The target, a toxin from Streptosporangiaceae: MEVHKAALKHGIAHEDVVHATRGFLIAYPLAHEDEEGPRRELRLGPDRAGNLLETIVLYLDDGRELAIHAMPMRRKYRDLLRGGSRREHV

The starting nanobody, numbered sequentially along its chain rather than by an antibody scheme: QVQLVESGGGLVQAGGSLRLSCAASGFTFSDNNMAWFRRAPGKEREFVAAINWKGDELSYTDSVKGRFTISRDHAKNTVSLQMNSLRPEDTAVYYCATGLYGEGLFYWGQGTRVTVSA

The predicted pose of the binder on its target:
Amino acid sequence: MEVHKAALKHGIAHEDVVHATRGFLIAYPLAHEDEEGPRRELRLGPDRAGNLLETIVLYLDDGRELAIHAMPMRRKYRDLLRGGSRREHV
Amino acid sequence: QVQLVESGGGLVQAGGSLRLSCAASGFTFSDNNMAWFRRAPGKEREFVAAINWKGDELSYTDSVKGRFTISRDHAKNTVSLQMNSLRPEDTAVYYCATGLYGEGLFYWGQGTRVTVSA
Repeated sequence: MEVHKAALKHGIAHEDVVHATRGFLIAYPLAHEDEEGPRRELRLGPDRAGNLLETIVLYLDDGRELAIHAMPMRRKYRDLLRGGSRREHV
Repeated sequence: QVQLVESGGGLVQAGGSLRLSCAASGFTFSDNNMAWFRRAPGKEREFVAAINWKGDELSYTDSVKGRFTISRDHAKNTVSLQMNSLRPEDTAVYYCATGLYGEGLFYWGQGTRVTVSA
């Protein structure tokens, strides 16, 4: 995992970004607007201490993965962790 | 139909050991990262441990490092949590969990209860 300096702006250490993006628990493709840009993916995963981070990863055309965003997981993503069984949407 | 079935919970004295197991079915086990979470009485679920699909990236919450070991068995479609040097603070229902690659939902088992007595 390569880490863009933009991913460090919220004070997450480089090694924690690498750890969370490689050991992610949830990966969700972000919608493309019909632009030609690289694919973007939201990942939720633990840092080295087990704190959940949200990250954004680009899939570059040469096969490299680049982390461009990292911060502590926001409350709006907690519902993804509560999703439960697909069998029941109650 | 994702199914995660935890087992191996029980009552144990502090300093003791337990091994939890999770049988997984209904998805491609070898393509997905696996995790253990726990929920203590009156608290929210918290992350305990994770293992990636290759089995080469392991994560632990700080309070369990050096005491708990996560592992996976691709032949049996199981993930395990070896818990050593148990403390009363480890008392919780333990859940096996996975987020299927490309999905925005997280799947949980029913949990297995672990009680650590002083």

The site centered on a toxin strand carrying Leu25, Ile26 and Ala27. Around it lay His19 and Arg22 on one helix, Leu80 and Leu81 on another, and a loop at Arg48 and Ala49. The nanobody covered this surface with its three CDR loops and part of its framework. All structures and binding changes here were computed, not measured.

The first variant swapped the binder's glutamate 57 to aspartate, phenylalanine 106 to asparagine and tyrosine 107 to asparagine. Glu57 in CDR2 had formed a salt bridge with toxin Arg22. In CDR3, Phe106 had rested against toxin Leu25, Ile26 and Leu81, and Tyr107 against toxin Ser85 and Arg86. With these swaps, predicted association deteriorated sharply. No reliable pose emerged, perhaps because polar asparagine suited the greasy patch poorly.

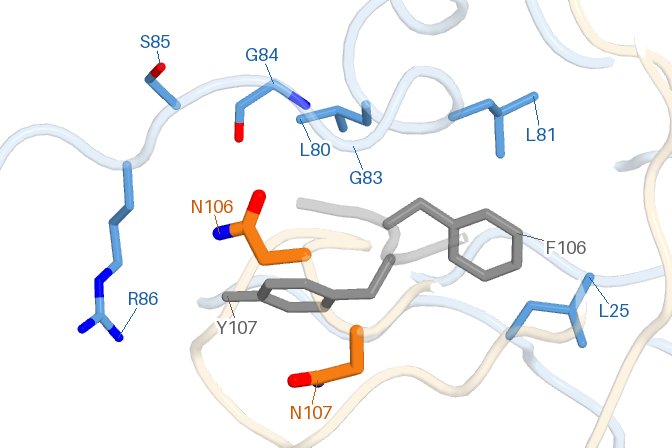
Binder phenylalanine 106 and tyrosine 107 to asparagine near toxin Leu25, Leu81 and Arg86, with old side chains gray, new ones orange and target residues blue. Throughout, dashed lines are the polar contacts of just the one model drawn; the text goes by what most predictions agree on, which may be fewer bonds.

Next came asparagine 33 to aspartate, phenylalanine 106 to valine and tyrosine 107 to leucine. Besides the same two rings, this replaced a CDR1 residue hydrogen-bonded to the backbone of toxin Phe24. The predicted binding verdict: much worse than the start. The complex was uncertain, leaving the cause open.

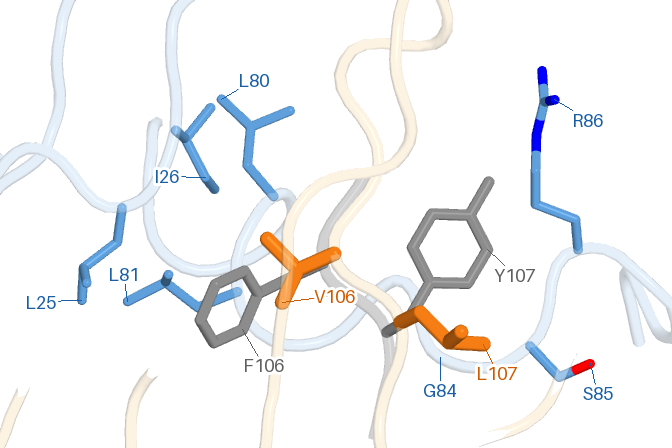
Binder phenylalanine 106 to valine and tyrosine 107 to leucine, overlaid on the earlier pose near toxin Ile26, Leu81 and Arg86.

Another variant changed serine 59 to aspartate, glycine 102 to threonine and glycine 104 to leucine. Ser59 in CDR2 had hydrogen-bonded to toxin His19. In CDR3, Gly102 had paired backbones with toxin Ala27, while Gly104 grazed toxin Tyr28 and Leu80. Introducing these gave far looser predicted binding and no dependable pose. Losing two flexible glycines may have strained the loop.

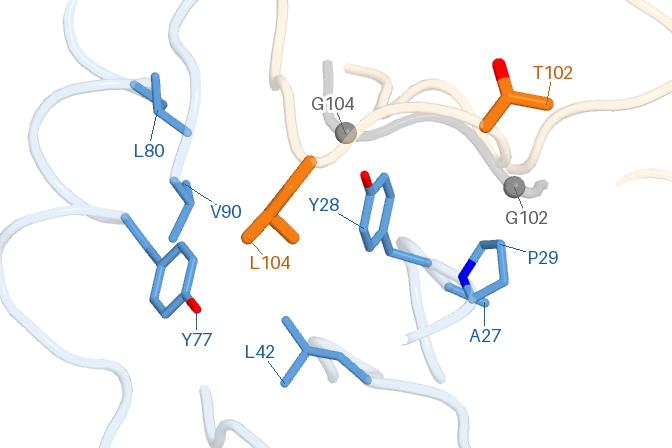
Binder glycine 104 to leucine and glycine 102 to threonine near toxin Ala27, Tyr28 and Tyr77.

Glutamate 57 to tyrosine came with glutamate 103 to aspartate and phenylalanine 106 to leucine. These altered the partner of toxin Arg22, a CDR3 residue skimming the toxin strand, and the ring on the greasy patch. Between incumbent and variant, the better predicted binder was the variant, which became the incumbent. Tyr57 hydrogen-bonded to toxin His19 and lay against it, Arg22 and Gly23. Leu106 touched toxin Ile26 and Leu81, while Asp103 made no lasting contact. Tyrosine's broader footprint plausibly helped, though no swap was isolated.

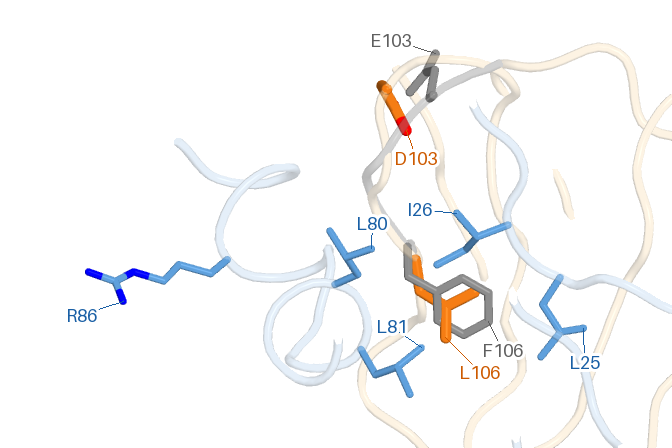
Binder phenylalanine 106 to leucine and glutamate 103 to aspartate near toxin Leu25, Ile26 and Leu81.

Tyrosine 57 to glutamate then took that ring off the toxin helix, alongside leucine 58 to threonine at a neighbor that only brushed toxin His19. With this pair, predicted association fell far below the incumbent's. Glu57 regained its salt bridge but lacked the contacts with toxin His19 and Gly23, and Thr58 stayed peripheral. Either lost packing or an altered CDR2 shape could have been responsible.

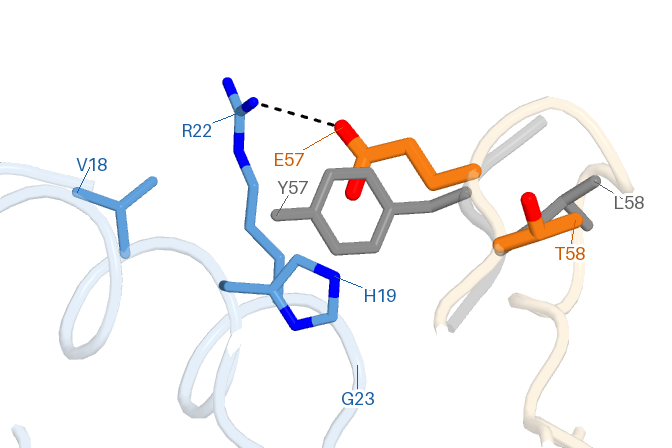
Binder tyrosine 57 to glutamate and leucine 58 to threonine near toxin His19 and Arg22.

Glycine 102 to phenylalanine and leucine 106 to isoleucine changed the binder's backbone partner for toxin Ala27 and its contact with toxin Ile26 and Leu81. The computed verdict: greatly worsened binding, with no trustworthy pose. A bulky ring may not have fitted where the backbones met.

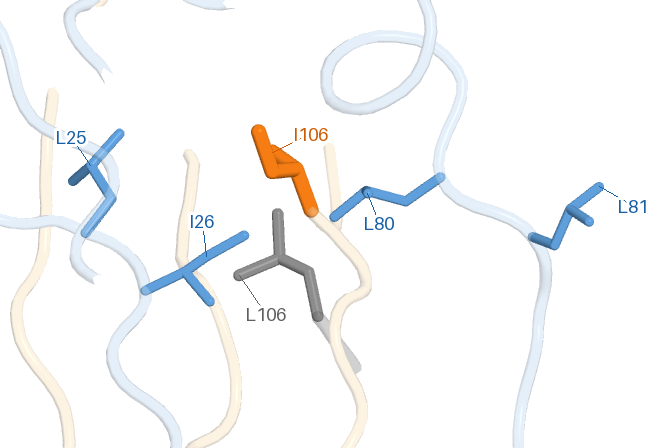
Binder leucine 106 to isoleucine near toxin Ile26 and Leu81.

The next variant combined asparagine 33 to valine, tyrosine 101 to phenylalanine and leucine 106 to lysine. Asn33 had bonded to toxin Phe24 and Leu106 had covered the greasy patch, while Tyr101 in CDR3 hydrogen-bonded to toxin Arg39 and Glu41. Introducing the three gave much looser predicted binding. The pose was unresolved, but deleting a bonding hydroxyl and putting a charge among hydrophobic residues were both plausible costs.

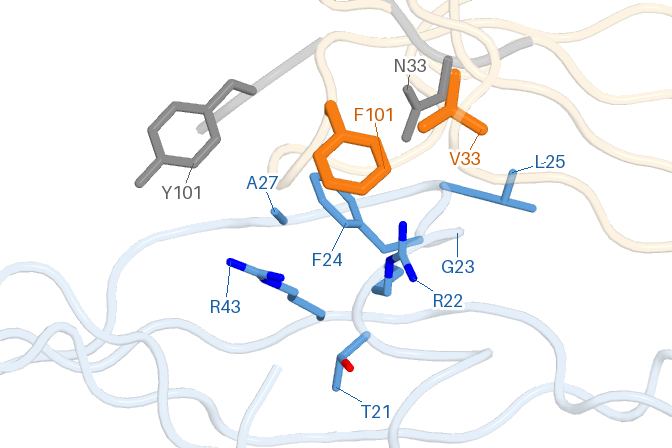
Binder tyrosine 101 to phenylalanine and asparagine 33 to valine, overlaid on the earlier pose near toxin Phe24 and Ala27.

Asparagine 33 to leucine and serine 59 to tyrosine replaced the hydrogen-bond partners of toxin Phe24 and His19. Of the two designs, the incumbent was by far the better predicted binder. The variant could not be placed reliably, possibly because tyrosine crowded the serine's niche.

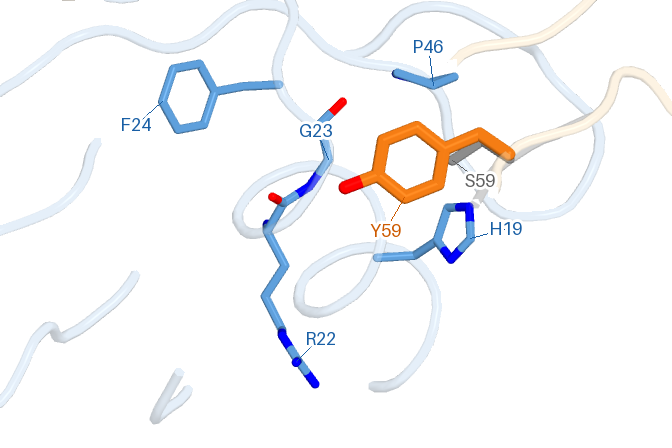
Binder serine 59 to tyrosine, overlaid on the earlier pose near toxin His19 and Pro46.

Tyrosine 57 to glutamate was also tried with glycine 99 to alanine and tyrosine 101 to proline. The tyrosines had bonded to toxin His19, Arg39 and Glu41, and Gly99 in CDR3 had grazed toxin Leu25. With these swaps, modelled association deteriorated severely, leaving no clear pose. Proline, lacking tyrosine's hydroxyl and aromatic ring, may also have bent the loop.

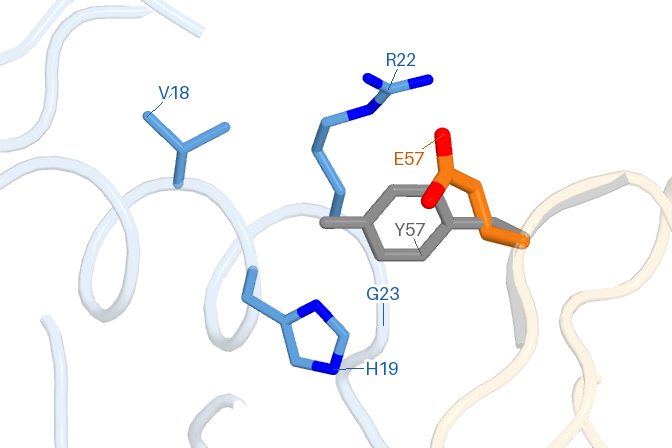
Binder tyrosine 57 to glutamate, overlaid on the earlier pose near toxin His19 and Arg22.

Another pairing joined tyrosine 57 to glutamate, beside toxin His19, with leucine 105 to arginine, where CDR3 had leaned on toxin Arg87. The predicted binding verdict: about steady, so the incumbent stayed. Glu57 paired with toxin Arg22, and Arg105 skimmed toxin Ile26 and Leu80. Losing Tyr57 was therefore tolerable here, suggesting that Arg105 compensated or that Thr58 had contributed to the earlier drop.

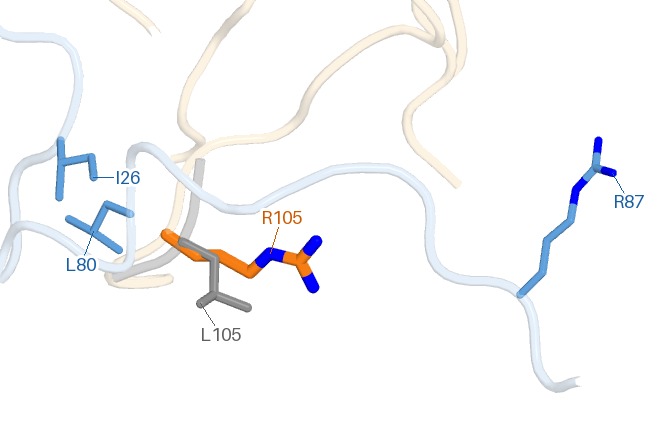
Binder leucine 105 to arginine near toxin Ile26, Leu80 and Arg87.

Then came tyrosine 57 to phenylalanine, serine 59 to arginine and tyrosine 107 to leucine. The first two residues had hydrogen-bonded to toxin His19, while Tyr107 now hardly reached toxin Gly84. Introducing these gave far looser computed binding and no settled pose. Removing both hydroxyls beside that histidine may have mattered.

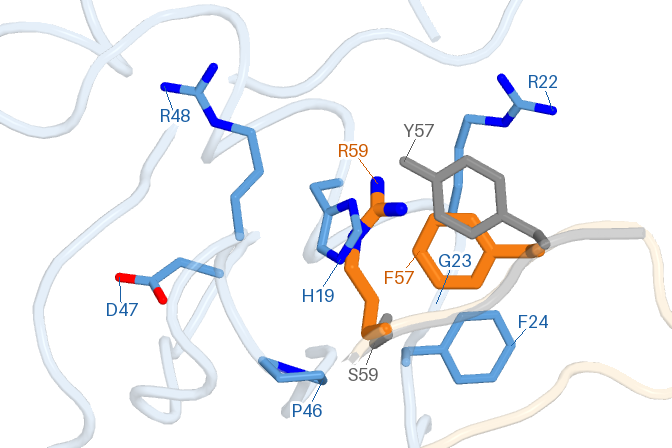
Binder tyrosine 57 to phenylalanine and serine 59 to arginine, overlaid on the earlier pose near toxin His19, Arg22 and Pro46.

Within CDR3, glycine 102 to alanine, leucine 105 to phenylalanine and leucine 106 to isoleucine changed contacts with toxin Ala27, Arg87 and the greasy patch, respectively. The better predicted binder of the two was the incumbent. Ala102 kept the backbone bond and Phe105 reached toxin His89. Ile106 gained a backbone bond to toxin Glu88 but left toxin Leu81. Distant binder Tyr57 also lost its hydrogen bond, suggesting a shift across the interface.

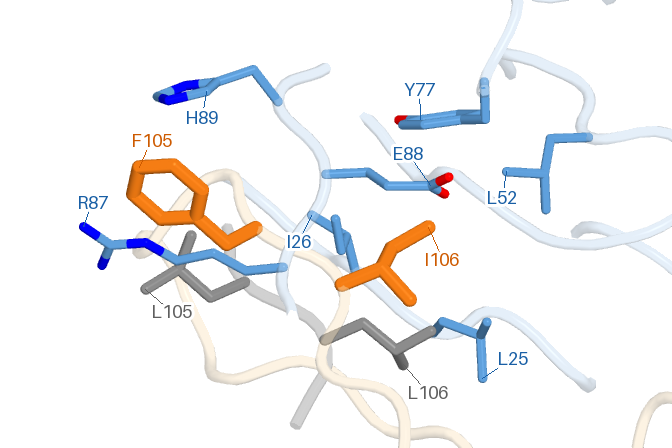
Binder leucine 106 to isoleucine and leucine 105 to phenylalanine near toxin Ile26, Arg87 and His89.

Serine 59 to phenylalanine, tyrosine 101 to proline and leucine 105 to arginine replaced partners of toxin His19, Glu41 and Arg87. With these swaps, predicted association deteriorated steeply. No credible pose was available to explain it, though lost hydrogen bonds at binder positions 59 and 101 were likely suspects.

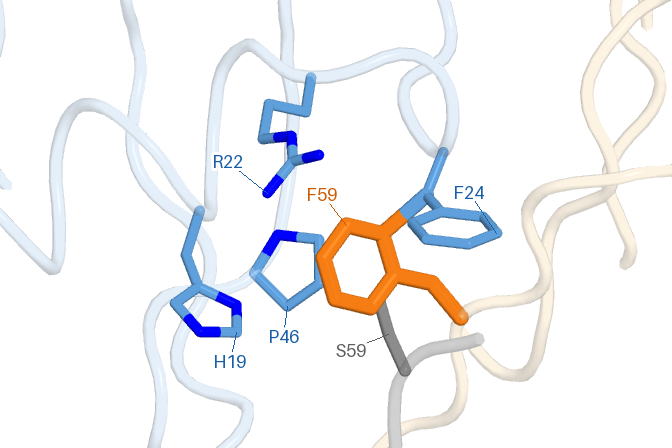
Binder serine 59 to phenylalanine near toxin His19 and Pro46.

Asparagine 33 to isoleucine changed the partner of toxin Phe24, while aspartate 103 to glutamate changed a residue without stable contacts. The predicted binding verdict: improved, and both swaps were carried forward. Ile33 bonded backbone to backbone with toxin Phe24 and nestled against it, Gly23, Leu25 and Pro46. Glu103 only brushed the strand, and binder Glu44 gained a salt bridge to toxin Arg82. Added nonpolar packing may have helped, but the two swaps were not separated.

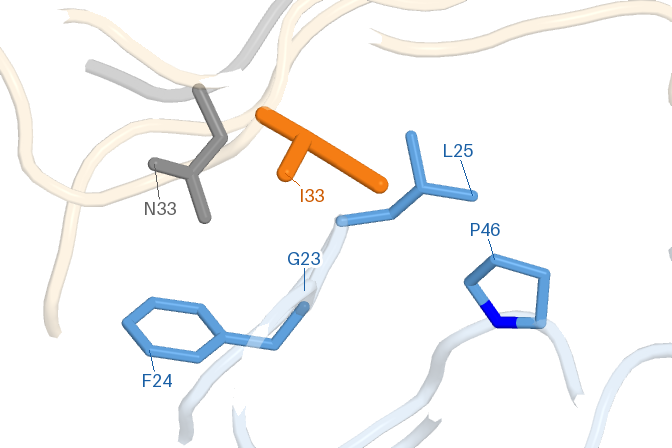
Binder asparagine 33 to isoleucine near toxin Phe24, Leu25 and Pro46.

On that incumbent came asparagine 32 to arginine, leucine 58 to isoleucine and glycine 102 to proline. Asn32 in CDR1 had touched toxin Phe24 and bonded to the backbone of toxin Leu25. Leu58 had grazed toxin His19, and Gly102 had paired with toxin Ala27. Introducing these gave looser predicted binding. Arg32 held no steady contact, Ile58 remained marginal, and Pro102, which has no backbone NH, lost the pairing. Fewer bonds to the strand probably contributed.

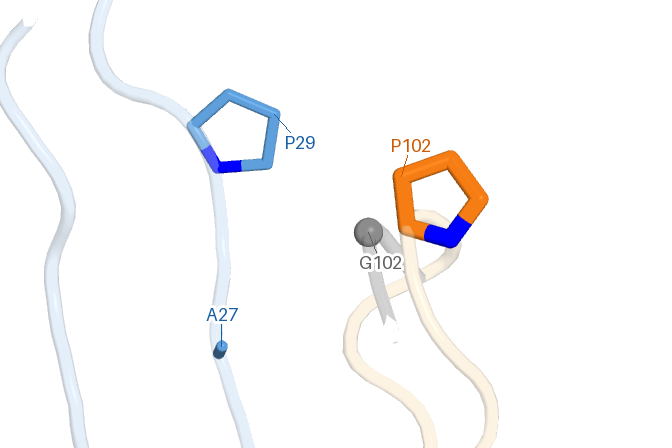
Binder glycine 102 to proline near toxin Ala27 and Pro29.

Isoleucine 33 to asparagine was combined with glycine 104 to leucine and leucine 105 to arginine. Ile33 had nestled by toxin Phe24, Gly104 had skimmed toxin Ile26, Tyr28 and Leu80, and Leu105 had touched toxin Arg87. Between incumbent and variant, the better predicted binder was the variant, which took over. Leu104 lay against toxin Tyr28 and Tyr77, Asn33 bonded to the backbone of toxin Phe24, and Arg105 made only glancing contact. Covering those rings plausibly helped. If so, Leu104's earlier poor showing likely reflected its companion swaps.

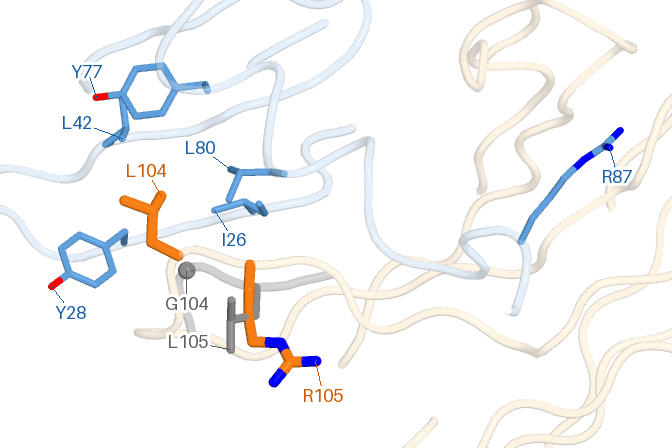
Binder glycine 104 to leucine and leucine 105 to arginine near toxin Tyr28, Tyr77 and Arg87.

That variant was the best overall, predicted to bind far better than the start, from which it differed by Tyr57, Leu104, Arg105 and Leu106: QVQLVESGGGLVQAGGSLRLSCAASGFTFSDNNMAWFRRAPGKEREFVAAINWKGDYLSYTDSVKGRFTISRDHAKNTVSLQMNSLRPEDTAVYYCATGLYGELRLYWGQGTRVTVSA

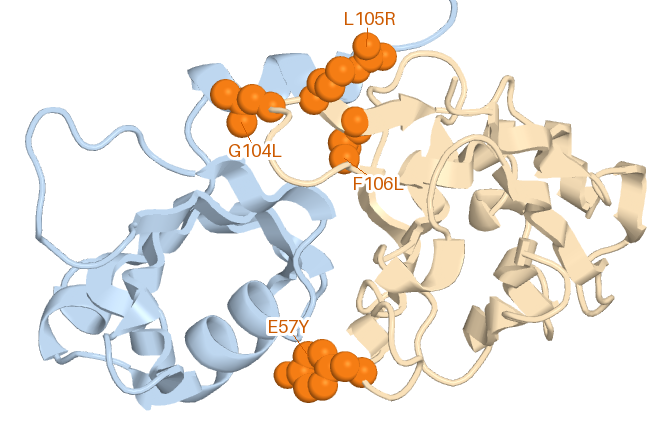
The final complex, with the toxin pale blue, the binder pale orange and side chains differing from the start as orange spheres.

The predictions favored a binder that covered toxin Leu25, Ile26 and Leu81 with nonpolar side chains, here Leu106 and framework Phe37 and Trp108, and extended Leu104 toward toxin Tyr28 and Tyr77. Around that core, they favored hydrogen bonds: binder Tyr57 and a small Ser59 to toxin His19, Tyr101 to toxin Arg39 and Glu41, and the Gly102 backbone to toxin Ala27. Binder position 33 accommodated asparagine or isoleucine.

Because swaps always came in groups, the warnings were tentative. Predicted binding fell in every variant that replaced binder Ser59, Tyr101 or Gly102, or put a polar, charged or beta-branched side chain at 106, making those the changes to avoid.